# Matching a nanobody to a mixed acidic and nonpolar surface

This site on a polymerase beta nucleotidyltransferase domain-containing protein poses a mixed chemical problem. Clustered aspartates lie alongside nonpolar side chains and accessible backbone, and a binder must compensate for the water it strips from any polar group it buries. Our binder is a nanobody of 116 residues.

Target sequence: MELNPKLSKIIETIKSHPKVIAIYLFGSHAKGNATPLSDIDIAVIMENPTPESEADIGSLSSPEIDVVLFHRLPLHIKHEVFKYGRELFVRDEEKLAEIKFRVMREYLDTSRMYKRISSEVLG

Starting nanobody: QLQLVESGGGLVQAGGSMRLSCAASGTIPIDRWGWHRQAPGKQRELVAKISNGRPFYDDSVKGRFTISRDNTKNTVYLQMNSLKVEDTAVYYCAALSYRYGMREYWGQGTQVTVSS

Here is the predicted structure of the unmutated complex.
């Protein structure tokens, strides 16, 4: 199935911004549990964002597509972006790897919940 | 479980104003708020949302409606001015907290009726 034309246009616009390192699909559409009312969630990873560049990217949101700045997401959602997200665009693999590593380290350092029993089978 | 309670609906004359409120249960921060509406015989449609601090509006309400939030009360508002008969609908609030994942939670709805 071809991507939504509106989504494709937004992705091309984001790609043209020089500070953008990568774009991910995340949220319910990436996990396969989207509903007809679910937004399409797009995370944009930027190098050295400024208020101006954040505004440029954030303004691309629409009623159906939520464009979010990765650096503003809480840690557990950043981890989910990399764990379950679908990579739509990567400009700089090396910088992306550095960001993934930093998120992984921070996630492990803050995993006070590591003591909790995994709930992989029991709901 | 996140619970949402809408209030503020009712009957209003065309040209009038009305303010809707929606409060989320507990103290968990809300990351995305939205107002949707469903008119008789129509599908539910987005009216306004706040995502990452940025408001967005359907074209039919731009300039007339304002969405705002009060984080200390875990509440979102929809200020509706210059109301038209076409705004008659059940209005639903929606909220998403990253603490609960990327799933939206919905209120029960509040009726807004605009009379000519």
């Amino acid at each position: 199935m071809e991507l939504n034309p509106k989504l494709s246009k937004i992705i091309e616009t984001i790609k043209s911004h020089p500070k953008v390192i990568a774009i991910y699909l995340f949220g319910s559409h990436a996990k396969g549990n989207a509903t007809p009312l679910s937004d399409i969630d797009i995370a944009v990873i930027m190098e050295n964002p400024t208020p101006e560049s954040e505004a440029d990217i954030g303004s691309l949101s629409s009623p159906e597509i939520d464009v979010v700045l990765f650096h503003r997401l809480p840690l557990h959602i950043k981890h989910e972006v990399f764990k379950y997200g679908r990579e739509l665009f990567v400009r700089d693999e090396e910088k992306l790897a550095e960001i993934k590593f930093r998120v992984m380290r921070e996630y492990l350092d803050t995993s006070r919940m590591y003591k909790r029993i995994s709930s992989e089978v029991l709901g | 479980q996140l619970q949402l309670v809408e209030s503020g609906g009712g009957l209003v004359q065309a040209g009038g104003s009305m303010r809707l409120s929606c409060a989320a249960s507990g103290t968990i921060p809300i990351d995305r708020w939205g107002w949707h509406r469903q008119a008789p015989g129509k599908q539910r449609e987005l009216v306004a949302k706040i995502s990452n601090g940025r408001p967005f509006y359907d074209d039919s309400v731009k300039g007339r409606f304002t969405i705002s939030r009060d984080n200390t009360k875990n509440t979102v508002y929809l200020q509706m001015n210059s109301l038209k008969v076409e705004d008659t609908a059940v209005y639903y609030c929606a909220a998403l907290s990253y603490r609960y994942g990327m799933r939206e939670y919905w209120g029960q709805g509040t009726q807004v009726t605009v009379s000519s």

All structures and binding outcomes here are computational predictions, not measurements. Numbering runs sequentially along each chain, with no antibody scheme. Each mutant is made from and compared with the working design, the best nanobody so far, and its changes are carried forward only where stated.

## 1. Positions 32 and 51

We begin with R to K at position 32 and S to A at position 51. In CDR1, R32 forms salt bridges with target D39, D41 and D66; in CDR2, S51 hydrogen-bonds to that same D66. Should these changes be made, recognition of the target is predicted to deteriorate.

No reliable bound structure emerges. Lysine probably spans the acids less well than arginine, and alanine lacks a hydroxyl, but these effects cannot be separated.

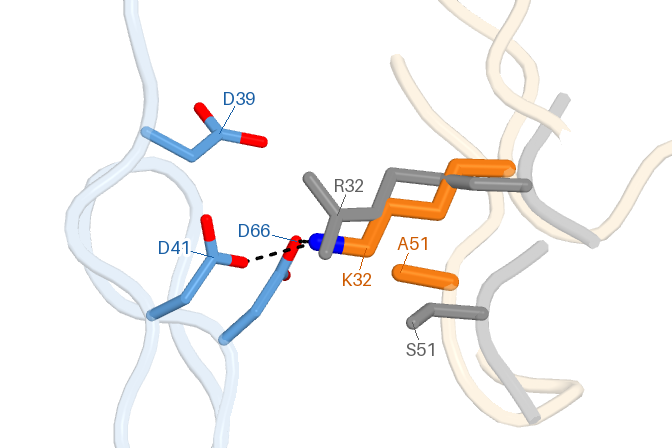
R to K at position 32 and S to A at position 51, with old side chains gray, new ones orange, and target D39, D41 and D66 blue. In every panel, a dashed line is a polar contact in that particular model; only those that persist from model to model count as bonds in the text.

## 2. Position 99

The change is R to Y at position 99, where the CDR3 arginine only grazes target H76. With tyrosine in place, the target is expected to be engaged far worse than by the working design.

The mutant's placement is uncertain, and the marginal original contact does not explain so large a loss.

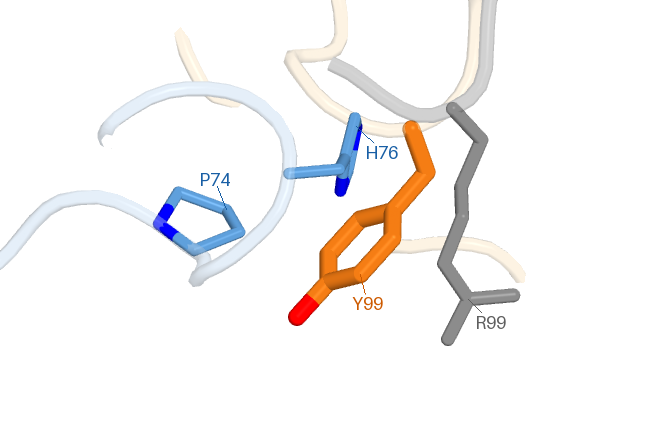
R to Y at position 99, near target P74 and H76.

## 3. Positions 54 and 102

This mutant combines R to H at position 54 with M to A at position 102. R54 in CDR2 rests against target G58 and S59, and M102 in CDR3 against target F26, G27, D41 and I77. With the working design as the baseline, the pair sharply lowers predicted affinity.

The new contacts are unresolved. Alanine may leave empty the space methionine fills, though histidine could also contribute.

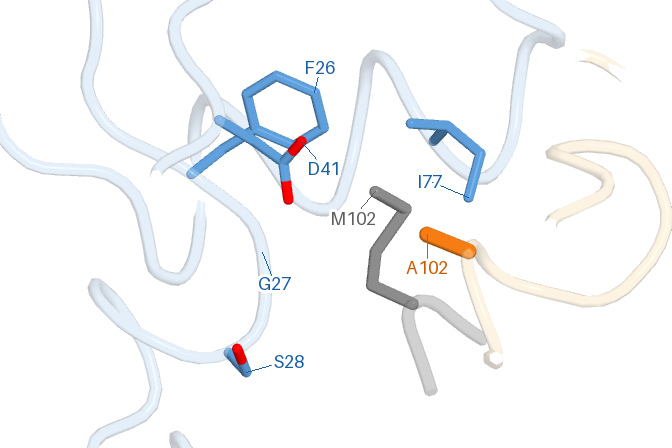
M to A at position 102, among target F26, G27, D41 and I77.

## 4. Positions 32 and 51

Next come R to S at position 32 and S to D at position 51, replacing residues that bond to target D66. The computed outcome is a large loss of binding.

No dependable complex is obtained. Removing a positive charge and adding a negative one beside clustered aspartates plausibly turns attraction into repulsion.

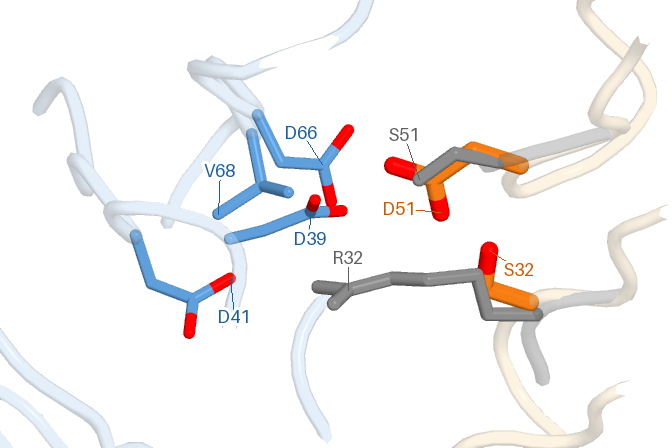
R to S at position 32 and S to D at position 51, laid onto the earlier design's pose beside target D39, D41 and D66.

## 5. Positions 54 and 99

Consider R to L at position 54 with R to A at position 99. The first arginine contacts target G58 and S59, and the second brushes target H76. Carrying these changes, the binder is improved in predicted binding, and it becomes the working design.

L54 lies against target S59, while A99 still scarcely reaches target H76. Binder N52 now touches target G58 and hydrogen-bonds to the backbone of target V67. CDR2 may be settling more closely, but neither change can claim the credit alone.

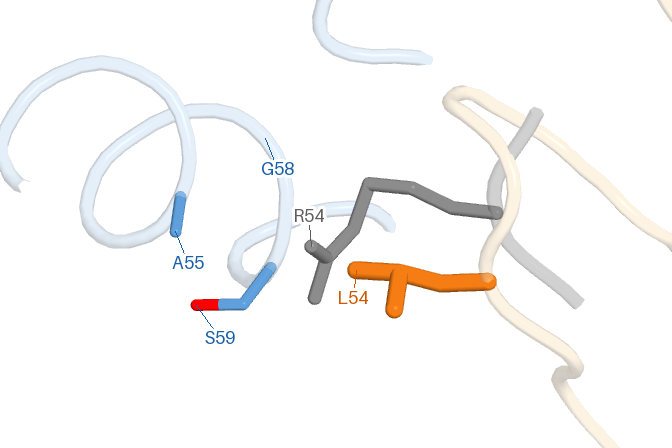
R to L at position 54, beside target A55, G58 and S59.

## 6. Position 52

N to Q at position 52 lengthens the CDR2 side chain that meets target G58 and the V67 backbone. If this change is made, the binder is predicted to bind far worse.

The model cannot place it securely. In this version of the loop, an extra methylene may push the amide past its backbone partner.

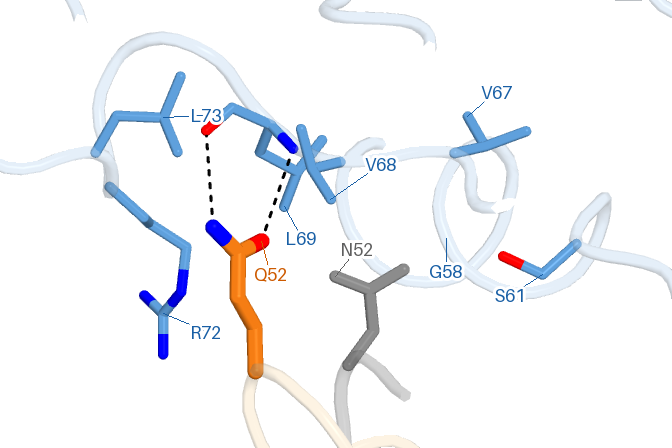
N to Q at position 52, with target G58, V67, L69 and R72.

## 7. Position 98

Y to W at position 98 enlarges a CDR3 residue that sits against target L73 and P74 and hydrogen-bonds through its backbone to target H76. Should this change be made, recognition is expected to deteriorate severely.

No trustworthy geometry results. The indole may be too bulky here, or the tyrosine hydroxyl may matter.

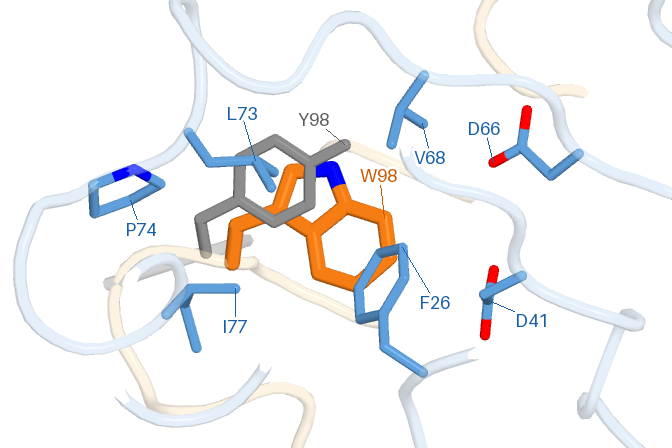
Y to W at position 98, near target L73, P74 and I77.

## 8. Positions 57 and 102

Here Y to W at position 57 accompanies M to S at position 102. Y57 in CDR2 skims target P63, while M102 contacts target F26 and I77. With both changes in place, modelled engagement is far worse than for the working design.

The bound arrangement is unclear. A small polar serine probably covers the nonpolar patch poorly, although the tryptophan may share the blame.

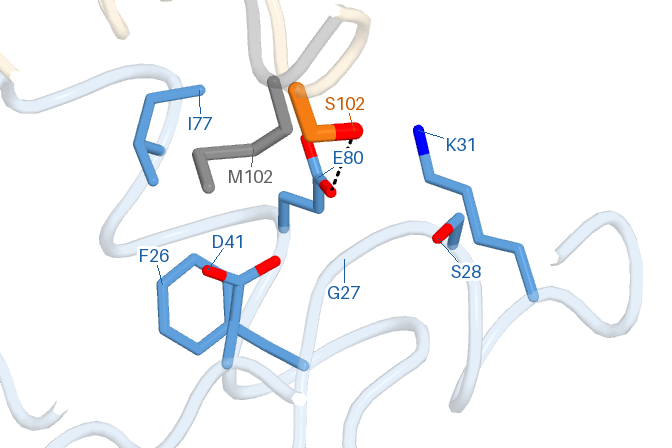
M to S at position 102, near target F26 and I77.

## 9. Positions 49 and 98

The changes are K to A at position 49 and Y to F at position 98. K49 in CDR2 pairs with target D39 and D66 and hydrogen-bonds to the target backbone at S62 and P63; Y98 lies on target L73 and P74. Against the working design, these changes greatly lower predicted affinity.

New contacts cannot be assigned. Losing lysine's polar network seems costlier than losing a hydroxyl, but neither is tested alone.

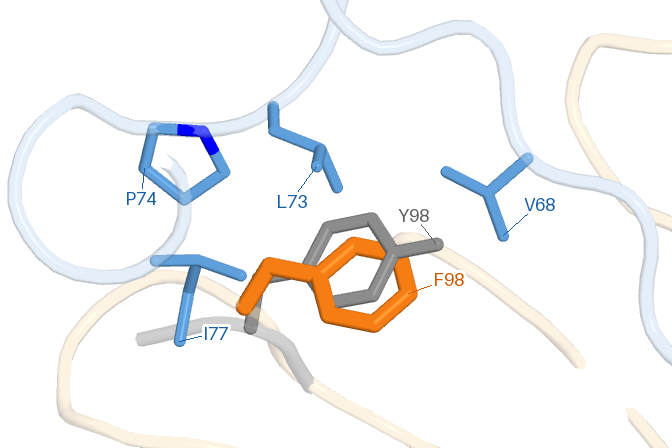
Y to F at position 98, with target V68, L73, P74 and I77.

## 10. Position 104

E to K at position 104 reverses the charge of a CDR3 residue lying close to target D39. The predicted outcome is a gain in binding, and this mutant becomes the working design.

K104 forms a salt bridge with target D39 and a hydrogen bond to the backbone of target L37, although binder N52 slips off target G58. Exchanging repulsion for attraction is the likely benefit.

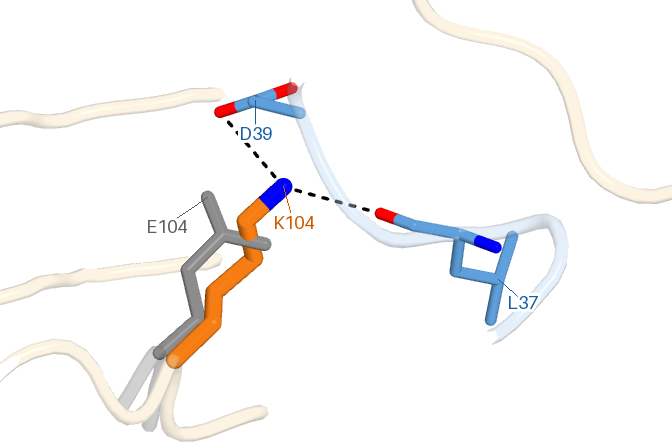
E to K at position 104, beside target L37 and D39.

## 11. Position 52

N to Q at position 52 returns, now with binder K104 present. The asparagine hydrogen-bonds to the backbone of target V67. Carrying glutamine, the binder is greatly impaired in predicted binding relative to the working design.

Q52 reaches target V68, R72 and the L69 backbone. Binder L54 shifts from target S59 to G58, and binder K49 trades target P63 for the I65 backbone. The longer amide seems to impose a rearrangement that this loop accommodates poorly.

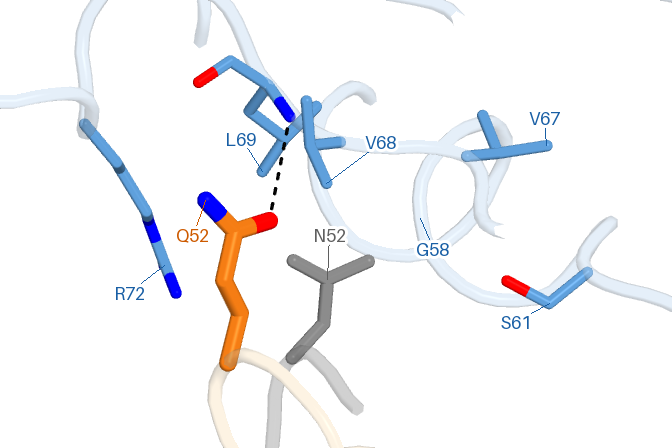
N to Q at position 52, beside target V67, V68, L69 and R72.

## 12. Position 102

M to R at position 102 puts a charge where methionine touches target F26, G27, D41 and I77. If it is made, the binder is expected to bind much worse.

R102 keeps target G27 and forms a salt bridge with D41, but leaves F26 and I77. Binder K104 also loses its bond to target L37. The new charge pair apparently cannot repay the lost nonpolar contact.

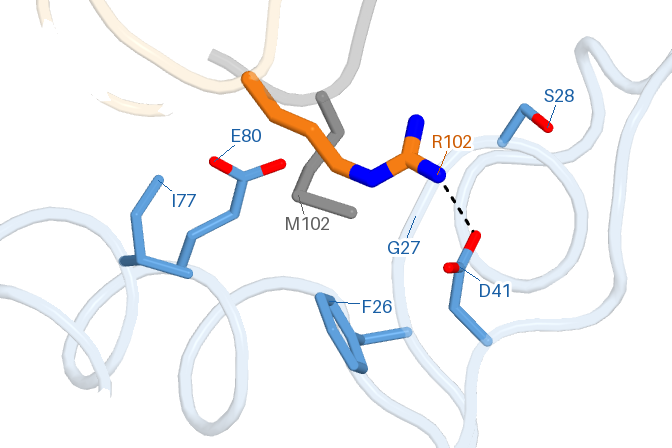
M to R at position 102, among target F26, G27, D41 and I77.

## 13. Positions 49 and 101

Now take K to L at position 49 with G to Y at position 101. K49 bonds to target D66 and the S62 and P63 backbone; G101 in CDR3 just reaches target I77. Should both be made, predicted recognition deteriorates steeply.

No convincing complex appears. Leucine cannot supply lysine's polar bonds, and tyrosine may crowd or stiffen CDR3; either could be responsible.

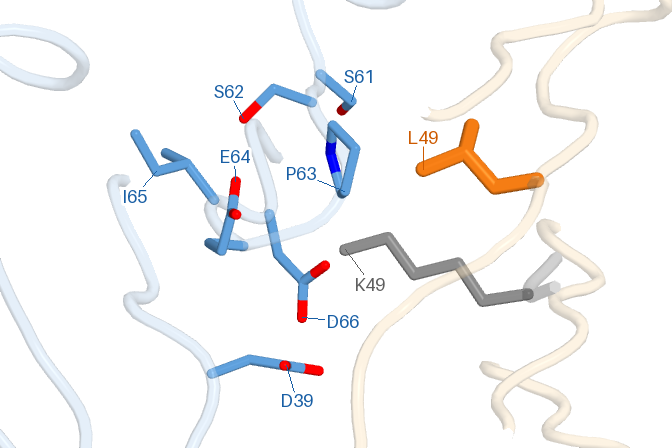
K to L at position 49, near target S62, P63 and D66.

## 14. Positions 32 and 51

This mutant has R to K at position 32 and S to G at position 51. R32 bridges target D41 and D66, and S51 hydrogen-bonds to the latter. With these changes in place, the target is predicted to be engaged far worse than by the working design.

The geometry remains unsettled. As in mutant 1, the network around target D66 probably suffers, and glycine may also loosen CDR2.

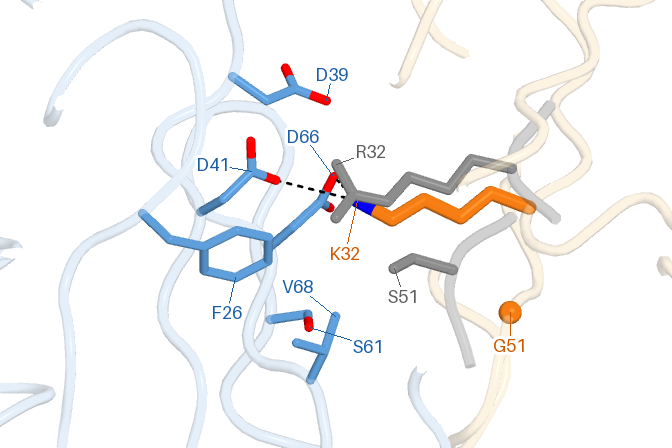
R to K at position 32 and S to G at position 51, with target D39, D41 and D66.

## 15. Positions 52 and 54

N to Q at position 52 is paired with L to Y at position 54. N52 bonds to the backbone of target V67, and L54 touches target S59. With the working design as the baseline, the pair raises predicted affinity, and both changes are carried forward.

Q52 lies against target V68, L69 and R72, hydrogen-bonding to the L69 backbone and, through its own backbone, to R72. Y54 covers target A55, G58 and L69 and also hydrogen-bonds to R72. Binder K49 moves from target P63 to the I65 backbone, and binder R44 leaves target L37.

Compare mutant 11, which differs only in having leucine at position 54. Tyrosine makes the difference, probably by supporting the arrangement that glutamine requires. Its effect alongside asparagine is untested.

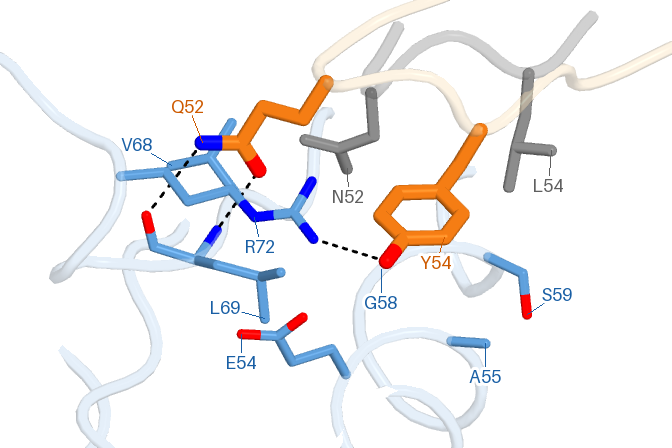
N to Q at position 52 and L to Y at position 54, with target A55, G58, V68, L69 and R72.

## 16. Positions 54 and 56

Y to S at position 54 and F to I at position 56 replace aromatic rings in CDR2. Y54 contacts target A55, G58, L69 and R72, while F56 covers target S61, S62 and P63. The expected outcome is a loss of binding.

I56 keeps the same partners, but S54 makes no lasting contact, and binder Q52 loses target V68 and its bond to the L69 backbone. Binder R44 and K49 regain their earlier contacts. This pattern implicates the missing tyrosine without isolating it.

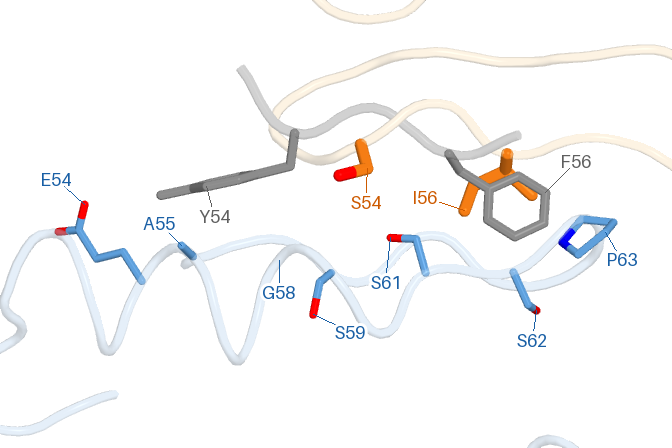
Y to S at position 54 and F to I at position 56, beside target A55, G58, S61, S62 and P63.

## 17. Positions 54 and 56

Y to H at position 54 and F to Q at position 56 alter the same rings, which lie over target G58 and S62 respectively. Carrying these changes, the binder is severely impaired in computed binding.

H54 finds no stable partner, Q56 retains target S62 and P63 but not S61, and binder Q52 separates from target L69. Binder R32 gains target D39, and binder K49 returns to target P63. Weakened CDR2 packing probably outweighs those gains.

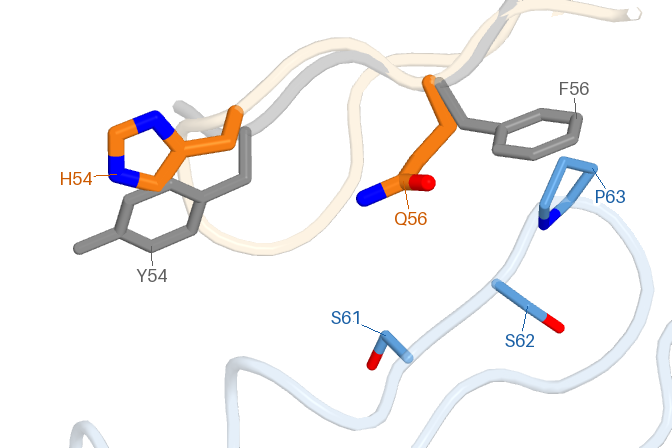
Y to H at position 54 and F to Q at position 56, with the old binder laid onto the new pose beside target S61, S62 and P63.

## 18. Position 52

Q to Y at position 52 replaces the residue that touches target V68 and hydrogen-bonds to target L69 and R72. If this change is made, the binder is predicted to bind far worse.

Y52 still contacts target V68 and R72, but without glutamine's hydrogen bonds, and binder Y54 loses its bond to target R72. Binder K49 picks up target D39 and P63. The ring presumably cannot reproduce the amide's bonding geometry.

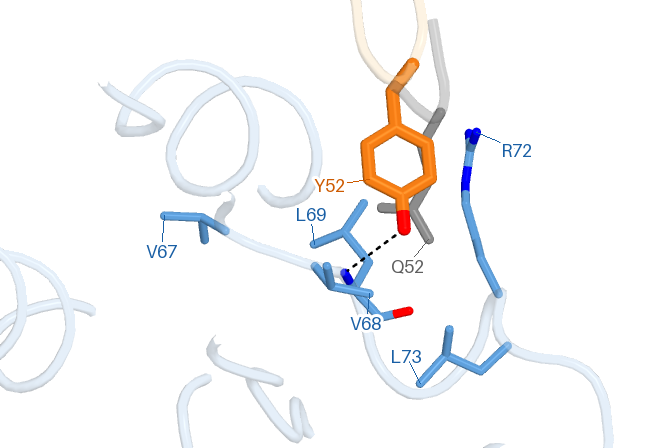
Q to Y at position 52, near target V68, L69 and R72.

## 19. Positions 32 and 52

R to K at position 32 accompanies Q to I at position 52. R32 pairs with target D41 and D66, and Q52 engages target V68, L69 and R72. Should both changes be made, recognition is expected to deteriorate sharply.

K32 preserves the salt bridges, while I52 touches target R72 and L73 without hydrogen bonding. Binder Y54 loses its bond to target R72, and binder Y98 moves from target P74 and H76 to F26. The lost amide is a plausible cause, though lysine also appears in the disfavored mutants 1 and 14.

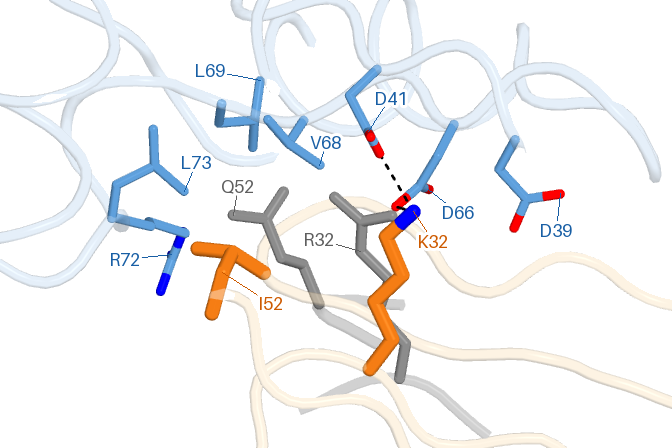
R to K at position 32 and Q to I at position 52, with target D41, D66, L69, R72 and L73.

## The resulting design

Mutant 15 is the best overall, with a confidently modelled interface and far better predicted binding than the start. Its net changes are N to Q at position 52, R to Y at position 54, R to A at position 99 and E to K at position 104.

Final nanobody: QLQLVESGGGLVQAGGSMRLSCAASGTIPIDRWGWHRQAPGKQRELVAKISQGYPFYDDSVKGRFTISRDNTKNTVYLQMNSLKVEDTAVYYCAALSYAYGMRKYWGQGTQVTVSS

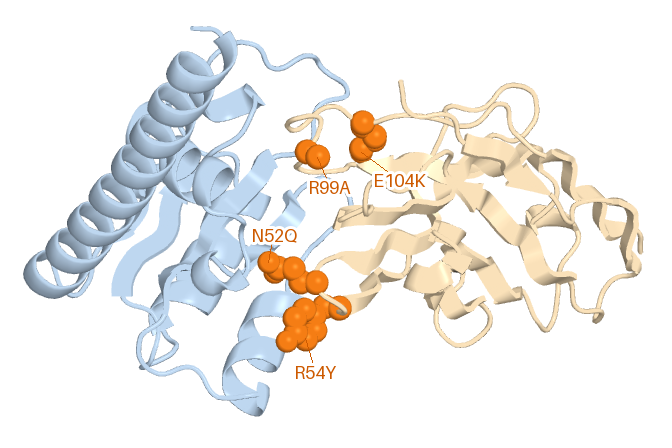
The whole final complex, with the target pale blue, the binder pale orange and side chains that differ from the start as orange spheres.

## What this target wants from a binder

At the aspartate cluster, the predictions favor positive charge: binder R32 facing target D41 and D66, binder K49 facing target D66 and nearby backbone, and binder K104 facing target D39. They also favor keeping binder S51, although it is only ever changed together with position 32.

Around target L69 and R72, they favor the binder's Q52 amide together with the ring and hydroxyl of its Y54. Elsewhere they favor fitted aromatic or nonpolar side chains: binder F56 over target S61 to P63, with framework L46 alongside; binder Y98 against target L73, P74 and I77; and binder M102 against target F26.

The predictions argue against acids facing the aspartates, nonpolar replacements at position 49, tryptophan at 98, tyrosine at 99, and small or positively charged residues at 102, though the evidence on position 49 and on small residues comes from paired changes. At position 52 they disfavor losing the amide, and they favor glutamine only with tyrosine at position 54.